Designing a minibinder against Listeria shikimate kinase

The target was shikimate kinase from Listeria: MVKQLILTGFMGAGKTTIGELLAQKMALPFIDIDKMIEKEQGKSIRAIFDTEGEEVFRKMEQAKLTDLRETSAVISTGGGIVLNEMNQTLLIQHPAPVFYLKTSPKIFLNRLRNDKTRPLLQAKTSEEVIAIFESRTPLYEKTANYVITTDHKDPYEIADEILAQIQ

The starting minibinder was: MSRTPLEEYERLYDEFKDRPDDLDEALEAFLEFLREAKEEGNASQEQVDYFTEEFLEALQELAERAQ

Here is the predicted structure of the unmutated complex.
Amino acid sequence: MVKQLILTGFMGAGKTTIGELLAQKMALPFIDIDKMIEKEQGKSIRAIFDTEGEEVFRKMEQAKLTDLRETSAVISTGGGIVLNEMNQTLLIQHPAPVFYLKTSPKIFLNRLRNDKTRPLLQAKTSEEVIAIFESRTPLYEKTANYVITTDHKDPYEIADEILAQIQ
Amino acid sequence: MSRTPLEEYERLYDEFKDRPDDLDEALEAFLEFLREAKEEGNASQEQVDYFTEEFLEALQELAERAQ
Repeated sequence: MVKQLILTGFMGAGKTTIGELLAQKMALPFIDIDKMIEKEQGKSIRAIFDTEGEEVFRKMEQAKLTDLRETSAVISTGGGIVLNEMNQTLLIQHPAPVFYLKTSPKIFLNRLRNDKTRPLLQAKTSEEVIAIFESRTPLYEKTANYVITTDHKDPYEIADEILAQIQ
Repeated sequence: MSRTPLEEYERLYDEFKDRPDDLDEALEAFLEFLREAKEEGNASQEQVDYFTEEFLEALQELAERAQ
């Protein structure tokens, strides 16, 4: 029986909602690495970034991946975890299956728009968001055992798709 | 004495957290701020990338709560 899995993906991919559903269905705890770091440090990720910098924060992520290696849980990671090469290596070598939750950037942007009769965001703004998604996609794919597209699926469908892969 | 990316993040979040119908407007305003800050030498590309991602995540959470 699989007793651990890891969720990666860009923010807004539903890692928390899907992770909590998976944890429920698997009778495992749900662990969000970012929340764990914030609790231990007594400050937000933004404050850690501002006061200690990105490199220090990526080492905190690295420590959590290492410490949780044998922990039975559904684990959610921050969207930037794949930006650090050591964290990439830790994910690739991790004994738990890693699931990349892939959401198209246009679906993400459409969620911010209330009135569907209005044009999408200005082209420059859309291009900037798409560029961030595109820069991350190869890193998420390289570090994942499974890629699960989330577009047009509800969270229960996605959780069931993930459970099917580990049976 | 220009605002920092963090100060503008907080200002826009506070303005739009109770306006979930206007979150695309919040995003456009913030990215315009970041573009101008970078052009003026008041933000690095690293700061632009980081704060763009943070604000997108915050807005997505607000959009999800409104559904």

Every structure and effect reported here was predicted by computer, not measured.

The first candidate combined R35H, E54F, L56H and E57N. The binder's Arg35 and Glu54 had formed salt bridges with the target's Glu128 and Arg46, while Leu56 lay against target Phe108 and Val129, and Glu57 against Met11. The calculation strongly disfavored it. No reliable binding position emerged, perhaps because two charge pairs and a hydrophobic contact were disturbed together.

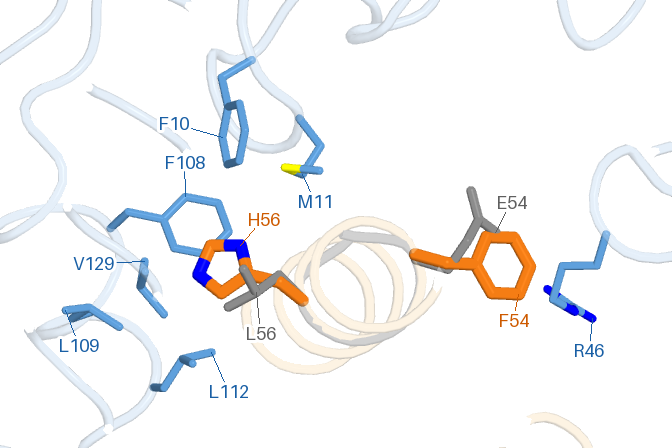
E54F and L56H near target Arg46, Phe108 and Val129, with the variant overlaid on the earlier pose, old side chains gray, new ones orange and target residues blue. These views use one predicted model apiece and draw its polar contacts as dashes; some don't hold up in repeat predictions, and the text doesn't count them.

Next came L6M, at a leucine touching target Arg46 and Asp50, and R35K, at the arginine paired with target Glu128. Predicted affinity was lower. The placement was again uncertain, leaving no contacts to explain the drop.

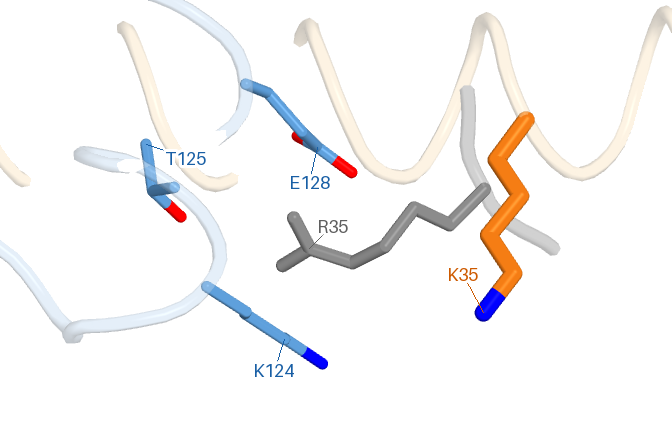
R35K beside target Lys124, Thr125 and Glu128.

R35K was then paired with L56I, which altered the leucine against target Phe108 and Val129. This came out behind in the prediction. Ile56 kept both contacts, but Lys35 lost the salt bridge while remaining near the target's positive Lys124, probably a poor trade.

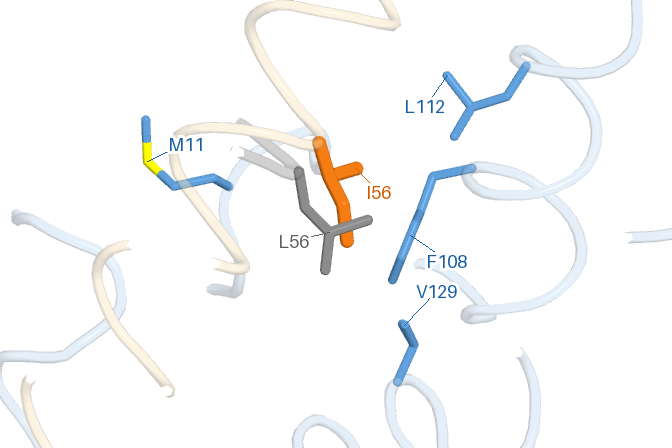
L56I among target Met11, Phe108, Leu112 and Val129.

L6E and Y9F changed two residues resting on target Arg46, with Tyr9 also hydrogen bonding to it. Predicted affinity was essentially unchanged. Phe9 still touched the arginine, and Glu6 formed a salt bridge to it as the binder's Glu54 lost its own, so the gain and losses may have canceled.

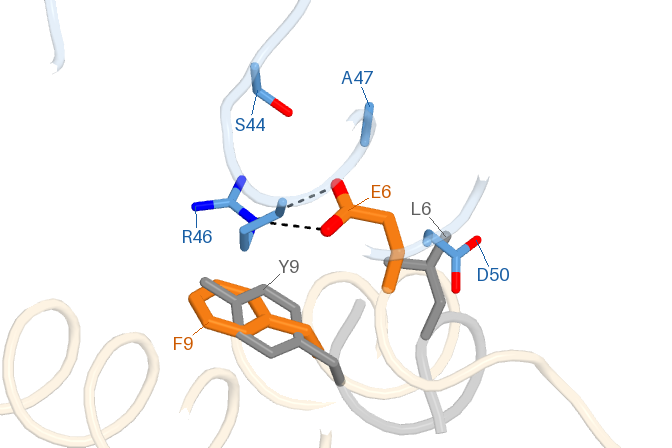
L6E and Y9F near target Arg46 and Asp50.

Another candidate carried Y9Q, L27M, L56F and Q60K. On the target, Tyr9 had contacted Arg46; Leu27, Leu121 and Thr125; Leu56, Phe108 and Val129; and Gln60, Phe108 and Arg111. It fell far behind in the prediction. No dependable pose was found. A lysine near Arg111 could be repulsive, but no single change could be blamed.

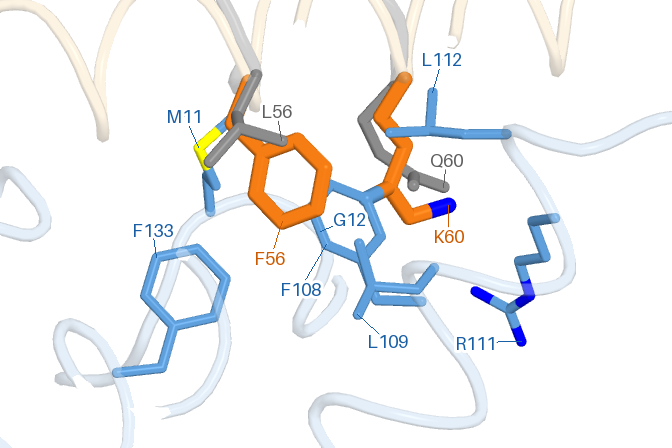
L56F and Q60K near target Phe108, Arg111 and Leu112.

E28T, R35Q, T52M and Q60Y followed. Glu28 had touched target Leu121, Gln122 and Thr125, hydrogen bonding to the Gln122 backbone. Arg35 had paired with target Glu128, Thr52 met Ile132, and Gln60 met Phe108 and Arg111. The calculation disfavored the set. Met52 and Tyr60 preserved their contacts, but Thr28 and Gln35 only grazed the target, a loss that new salt bridges to target Arg118 apparently could not offset.

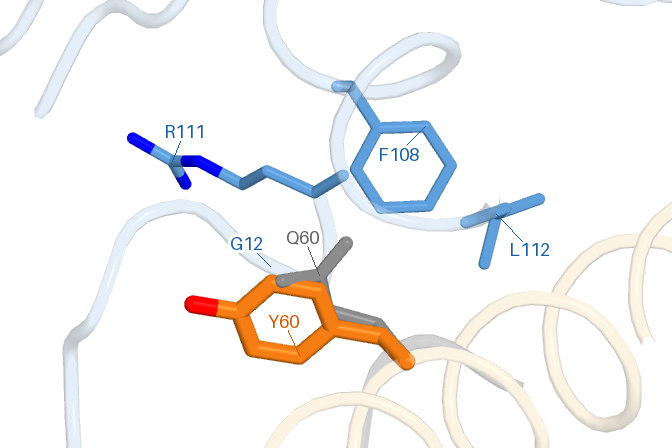
Q60Y beside target Gly12, Phe108 and Arg111.

The next changes were E28Y, E46Y, T52M and E57L. Glu28 had bonded to the target's Gln122 backbone, Glu46 sat near the like-charged target Glu54, and Thr52 and Glu57 touched target Ile132 and Met11. Predicted affinity dropped. Tyr46 nestled against target Phe49 and Leu83 and hydrogen bonded to Arg58, but Tyr28 lost the backbone bond and Arg35 packed less closely, which may have mattered more.

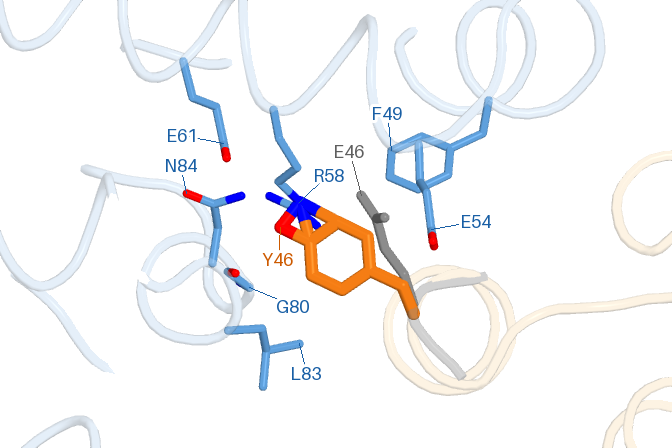
E46Y near target Phe49, Glu54, Arg58 and Leu83, with the old binder overlaid on the new pose.

L23A and E28A shortened a leucine that skimmed target Leu112 and the glutamate bonded to target Gln122. The pair was disfavored by the calculation. Ala23 remained marginal, while Ala28 hardly reached the target, suggesting that Glu28's length and hydrogen bond were useful.

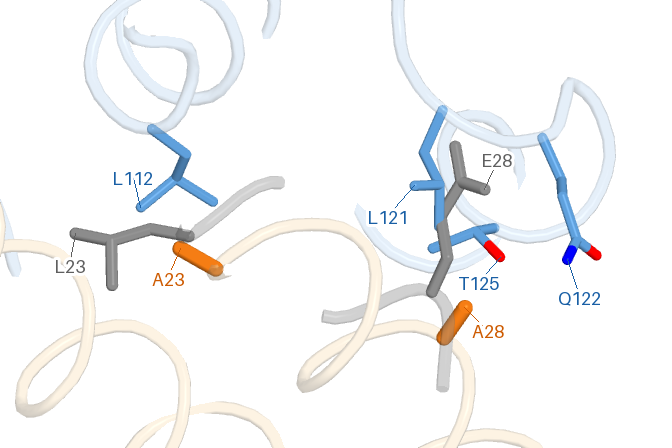
E28A and L23A near target Leu112, Leu121, Gln122 and Thr125.

L6M and Q60M replaced residues touching the target's Arg46 and Asp50, and Phe108 and Arg111, respectively. The prediction put this level with the starting design. Met60 found hydrophobic company in target Met11, Phe108 and Leu112, but binder residues 6, 50 and 54 lost interactions with Arg46, possibly evening things out.

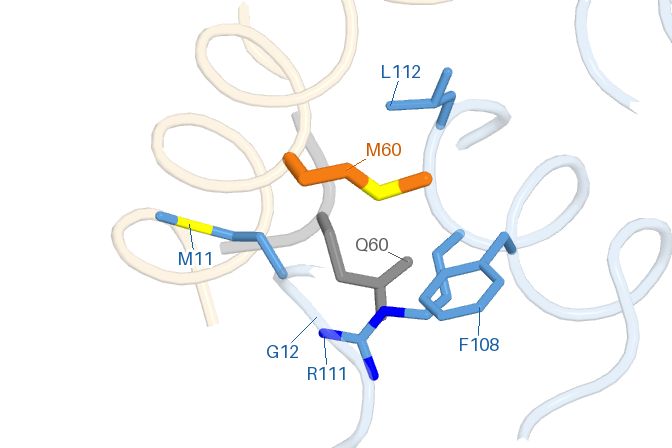
Q60M among target Met11, Phe108, Arg111 and Leu112.

L23Y and E28Y enlarged the residue at the edge of target Leu112 and the one against target Leu121, Gln122 and Thr125. Predicted affinity was lower. Tyr23 added no contact, Tyr28 touched only Gln122, and the binder's Leu31 and Arg35 lost packing. Extra bulk seemed no substitute for the glutamate's fit.

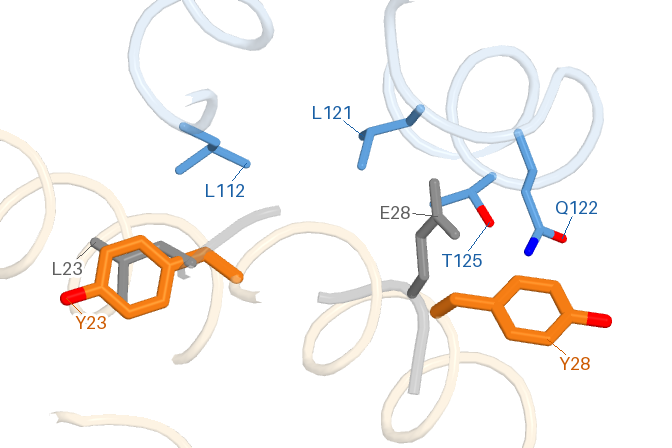
E28Y and L23Y near target Leu112, Leu121, Gln122 and Thr125.

Y50F and Q60A came next. Tyr50 had rested on target Arg46 and Phe49 and hydrogen bonded to the Arg46 backbone, while Gln60 lay against target Phe108 and Arg111. The calculation favored this candidate, making it the current lead, with both changes carried forward. Phe50 kept its packing without the hydrogen bond, and Ala60 touched target Met11 and Phe108. The binder's Phe51 and Glu54 also reached target Phe49 and Ile45. Less polar side chains may have suited these hydrophobic patches, though neither change was tested alone.

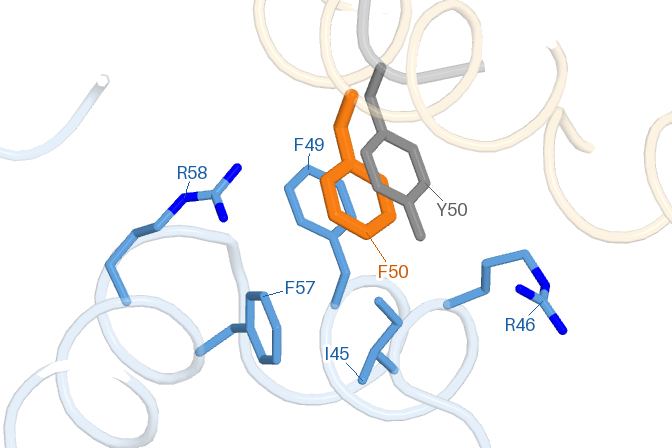
Y50F beside target Ile45, Arg46 and Phe49.

The current lead then received D22Y, E25K, E53D and L59Y. Asp22 and Glu25 had formed salt bridges with target Arg118, Glu53 had one with Arg136, and Leu59 touched Leu112. Predicted affinity stayed about the same. Tyr22 and Lys25 made no lasting contact, but Asp53 and Tyr59 retained the Arg136 bridge and Leu112 contact. Those two Arg118 bridges were either dispensable or offset by new contacts from the binder's C-terminal end.

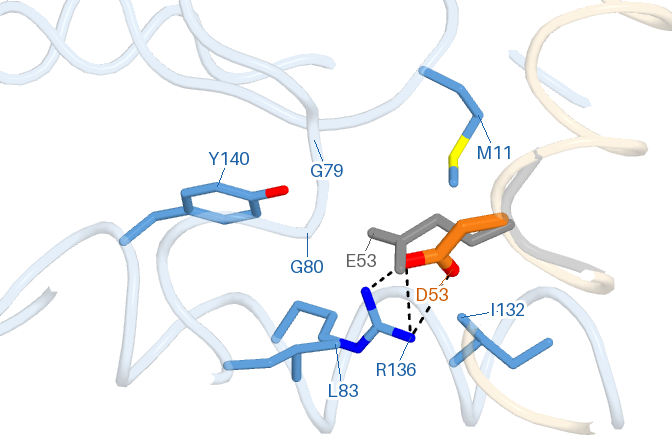
E53D near target Met11 and Arg136.

Y9F removed the hydroxyl bonded to target Arg46, and the accompanying A37E altered a residue with no stable target contact. The candidate roughly tied with the current lead in the prediction. Phe9 still lay on the arginine and Glu37 stayed clear, suggesting that the hydroxyl contributed little.

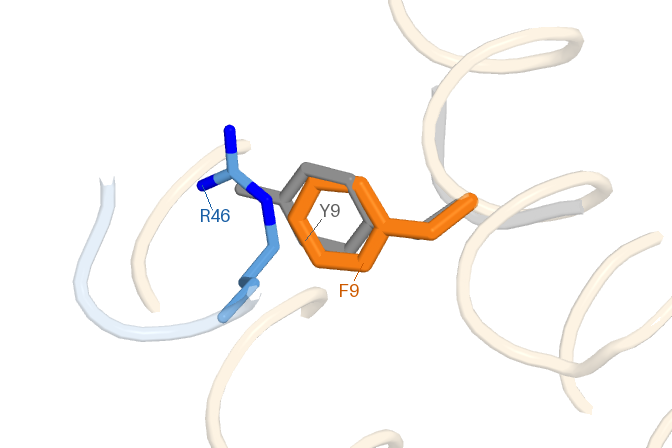
Y9F against target Arg46.

D22Q, L27F, F50Y and R65E were tried together. Asp22 had paired with target Arg118, Leu27 touched Thr125, Phe50 touched Arg46 and Phe49, and Arg65 had no steady partner. This came out behind in the prediction. Phe27 spread across target Leu112, Leu121, Thr125 and Val129, but Gln22 lost its salt bridge and Asp21 its hydrogen bond to target Asn114. Those losses or the restored hydroxyl at position 50 may have contributed, though the contacts did not settle it.

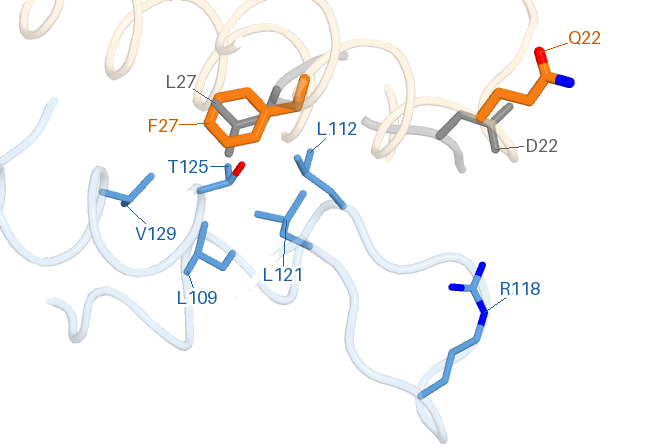
L27F and D22Q near target Leu112, Arg118, Leu121 and Val129.

Y9L, L23V, F50V and E53N altered residues contacting, on the target, Arg46 (Tyr9), Leu112 (Leu23), Arg46 and Phe49 (Phe50), and Phe10 and Arg136 (Glu53). Predicted affinity was much lower. Leu9 and Val23 kept their packing, but Val50 no longer reached Arg46, Asn53 lost the Arg136 salt bridge, and the binder's Glu54 lost its bridge to Arg46. Removing two aromatic rings and an acid probably weakened both arginine sites.

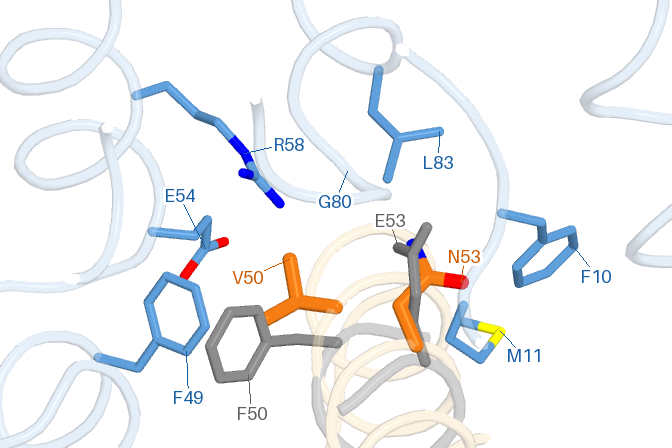
E53N and F50V near target Met11, Arg46 and Phe49.

Another candidate brought together L27F, A37R, V48A and L56F. Leu27 had touched target Thr125, and Leu56 target Phe10, Met11, Phe108 and Val129, while Ala37 and Val48 had no persistent contacts. The calculation strongly favored it, and it became the current lead. Phe27 covered target Leu112, Leu121, Thr125 and Val129, and Phe56 met Met11, Gly12, Phe108, Leu109 and Leu112. Arg37 and Ala48 stayed off the target. The two rings plausibly filled a shared hydrophobic surface around Leu112. Each had appeared separately in a disfavored candidate, however, so the benefit may depend on their pairing or on the accompanying changes.

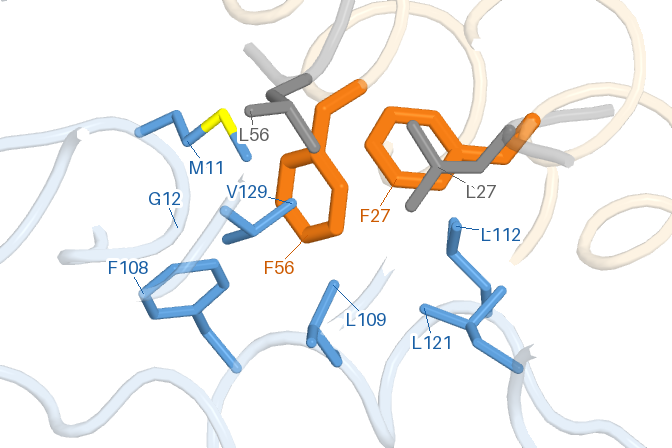
L56F and L27F among target Met11, Phe108, Leu109, Leu112, Leu121 and Val129.

That candidate was the best overall, with a confidently modelled interface and far higher predicted affinity than the start. It carried L27F, A37R, V48A, Y50F, L56F and Q60A: MSRTPLEEYERLYDEFKDRPDDLDEAFEAFLEFLRERKEEGNASQEQADFFTEEFFEALAELAERAQ

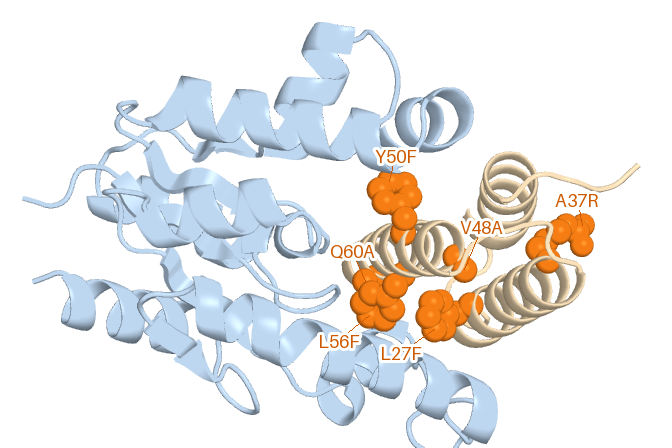
The final complex, with the target pale blue, the binder pale orange and the side chains that differ from the start shown as orange spheres.

For this target, the predictions favored broad hydrophobic coverage of Met11, Phe108, Leu109, Leu112, Leu121 and Val129, best achieved with phenylalanines at binder positions 27 and 56 and a small alanine at 60. They also favored aromatic rings against target Arg46, with phenylalanine at 50 reaching Phe49 as well, and either tyrosine or phenylalanine at 9.

Around that core, they favored keeping binder Glu28 against the target's Gln122 and Thr125, Arg35 opposite Glu128, and an acid at 53 opposite Arg136. Binder Glu54 paired with target Arg46 in the best design, although that bridge was sometimes lost without a net penalty. Every candidate that replaced Glu28 or Arg35 was disfavored, as were those with a small residue at 50, a neutral one at 53, histidine at 56 or lysine at 60. Because changes always came in groups, these are patterns to avoid rather than isolated effects.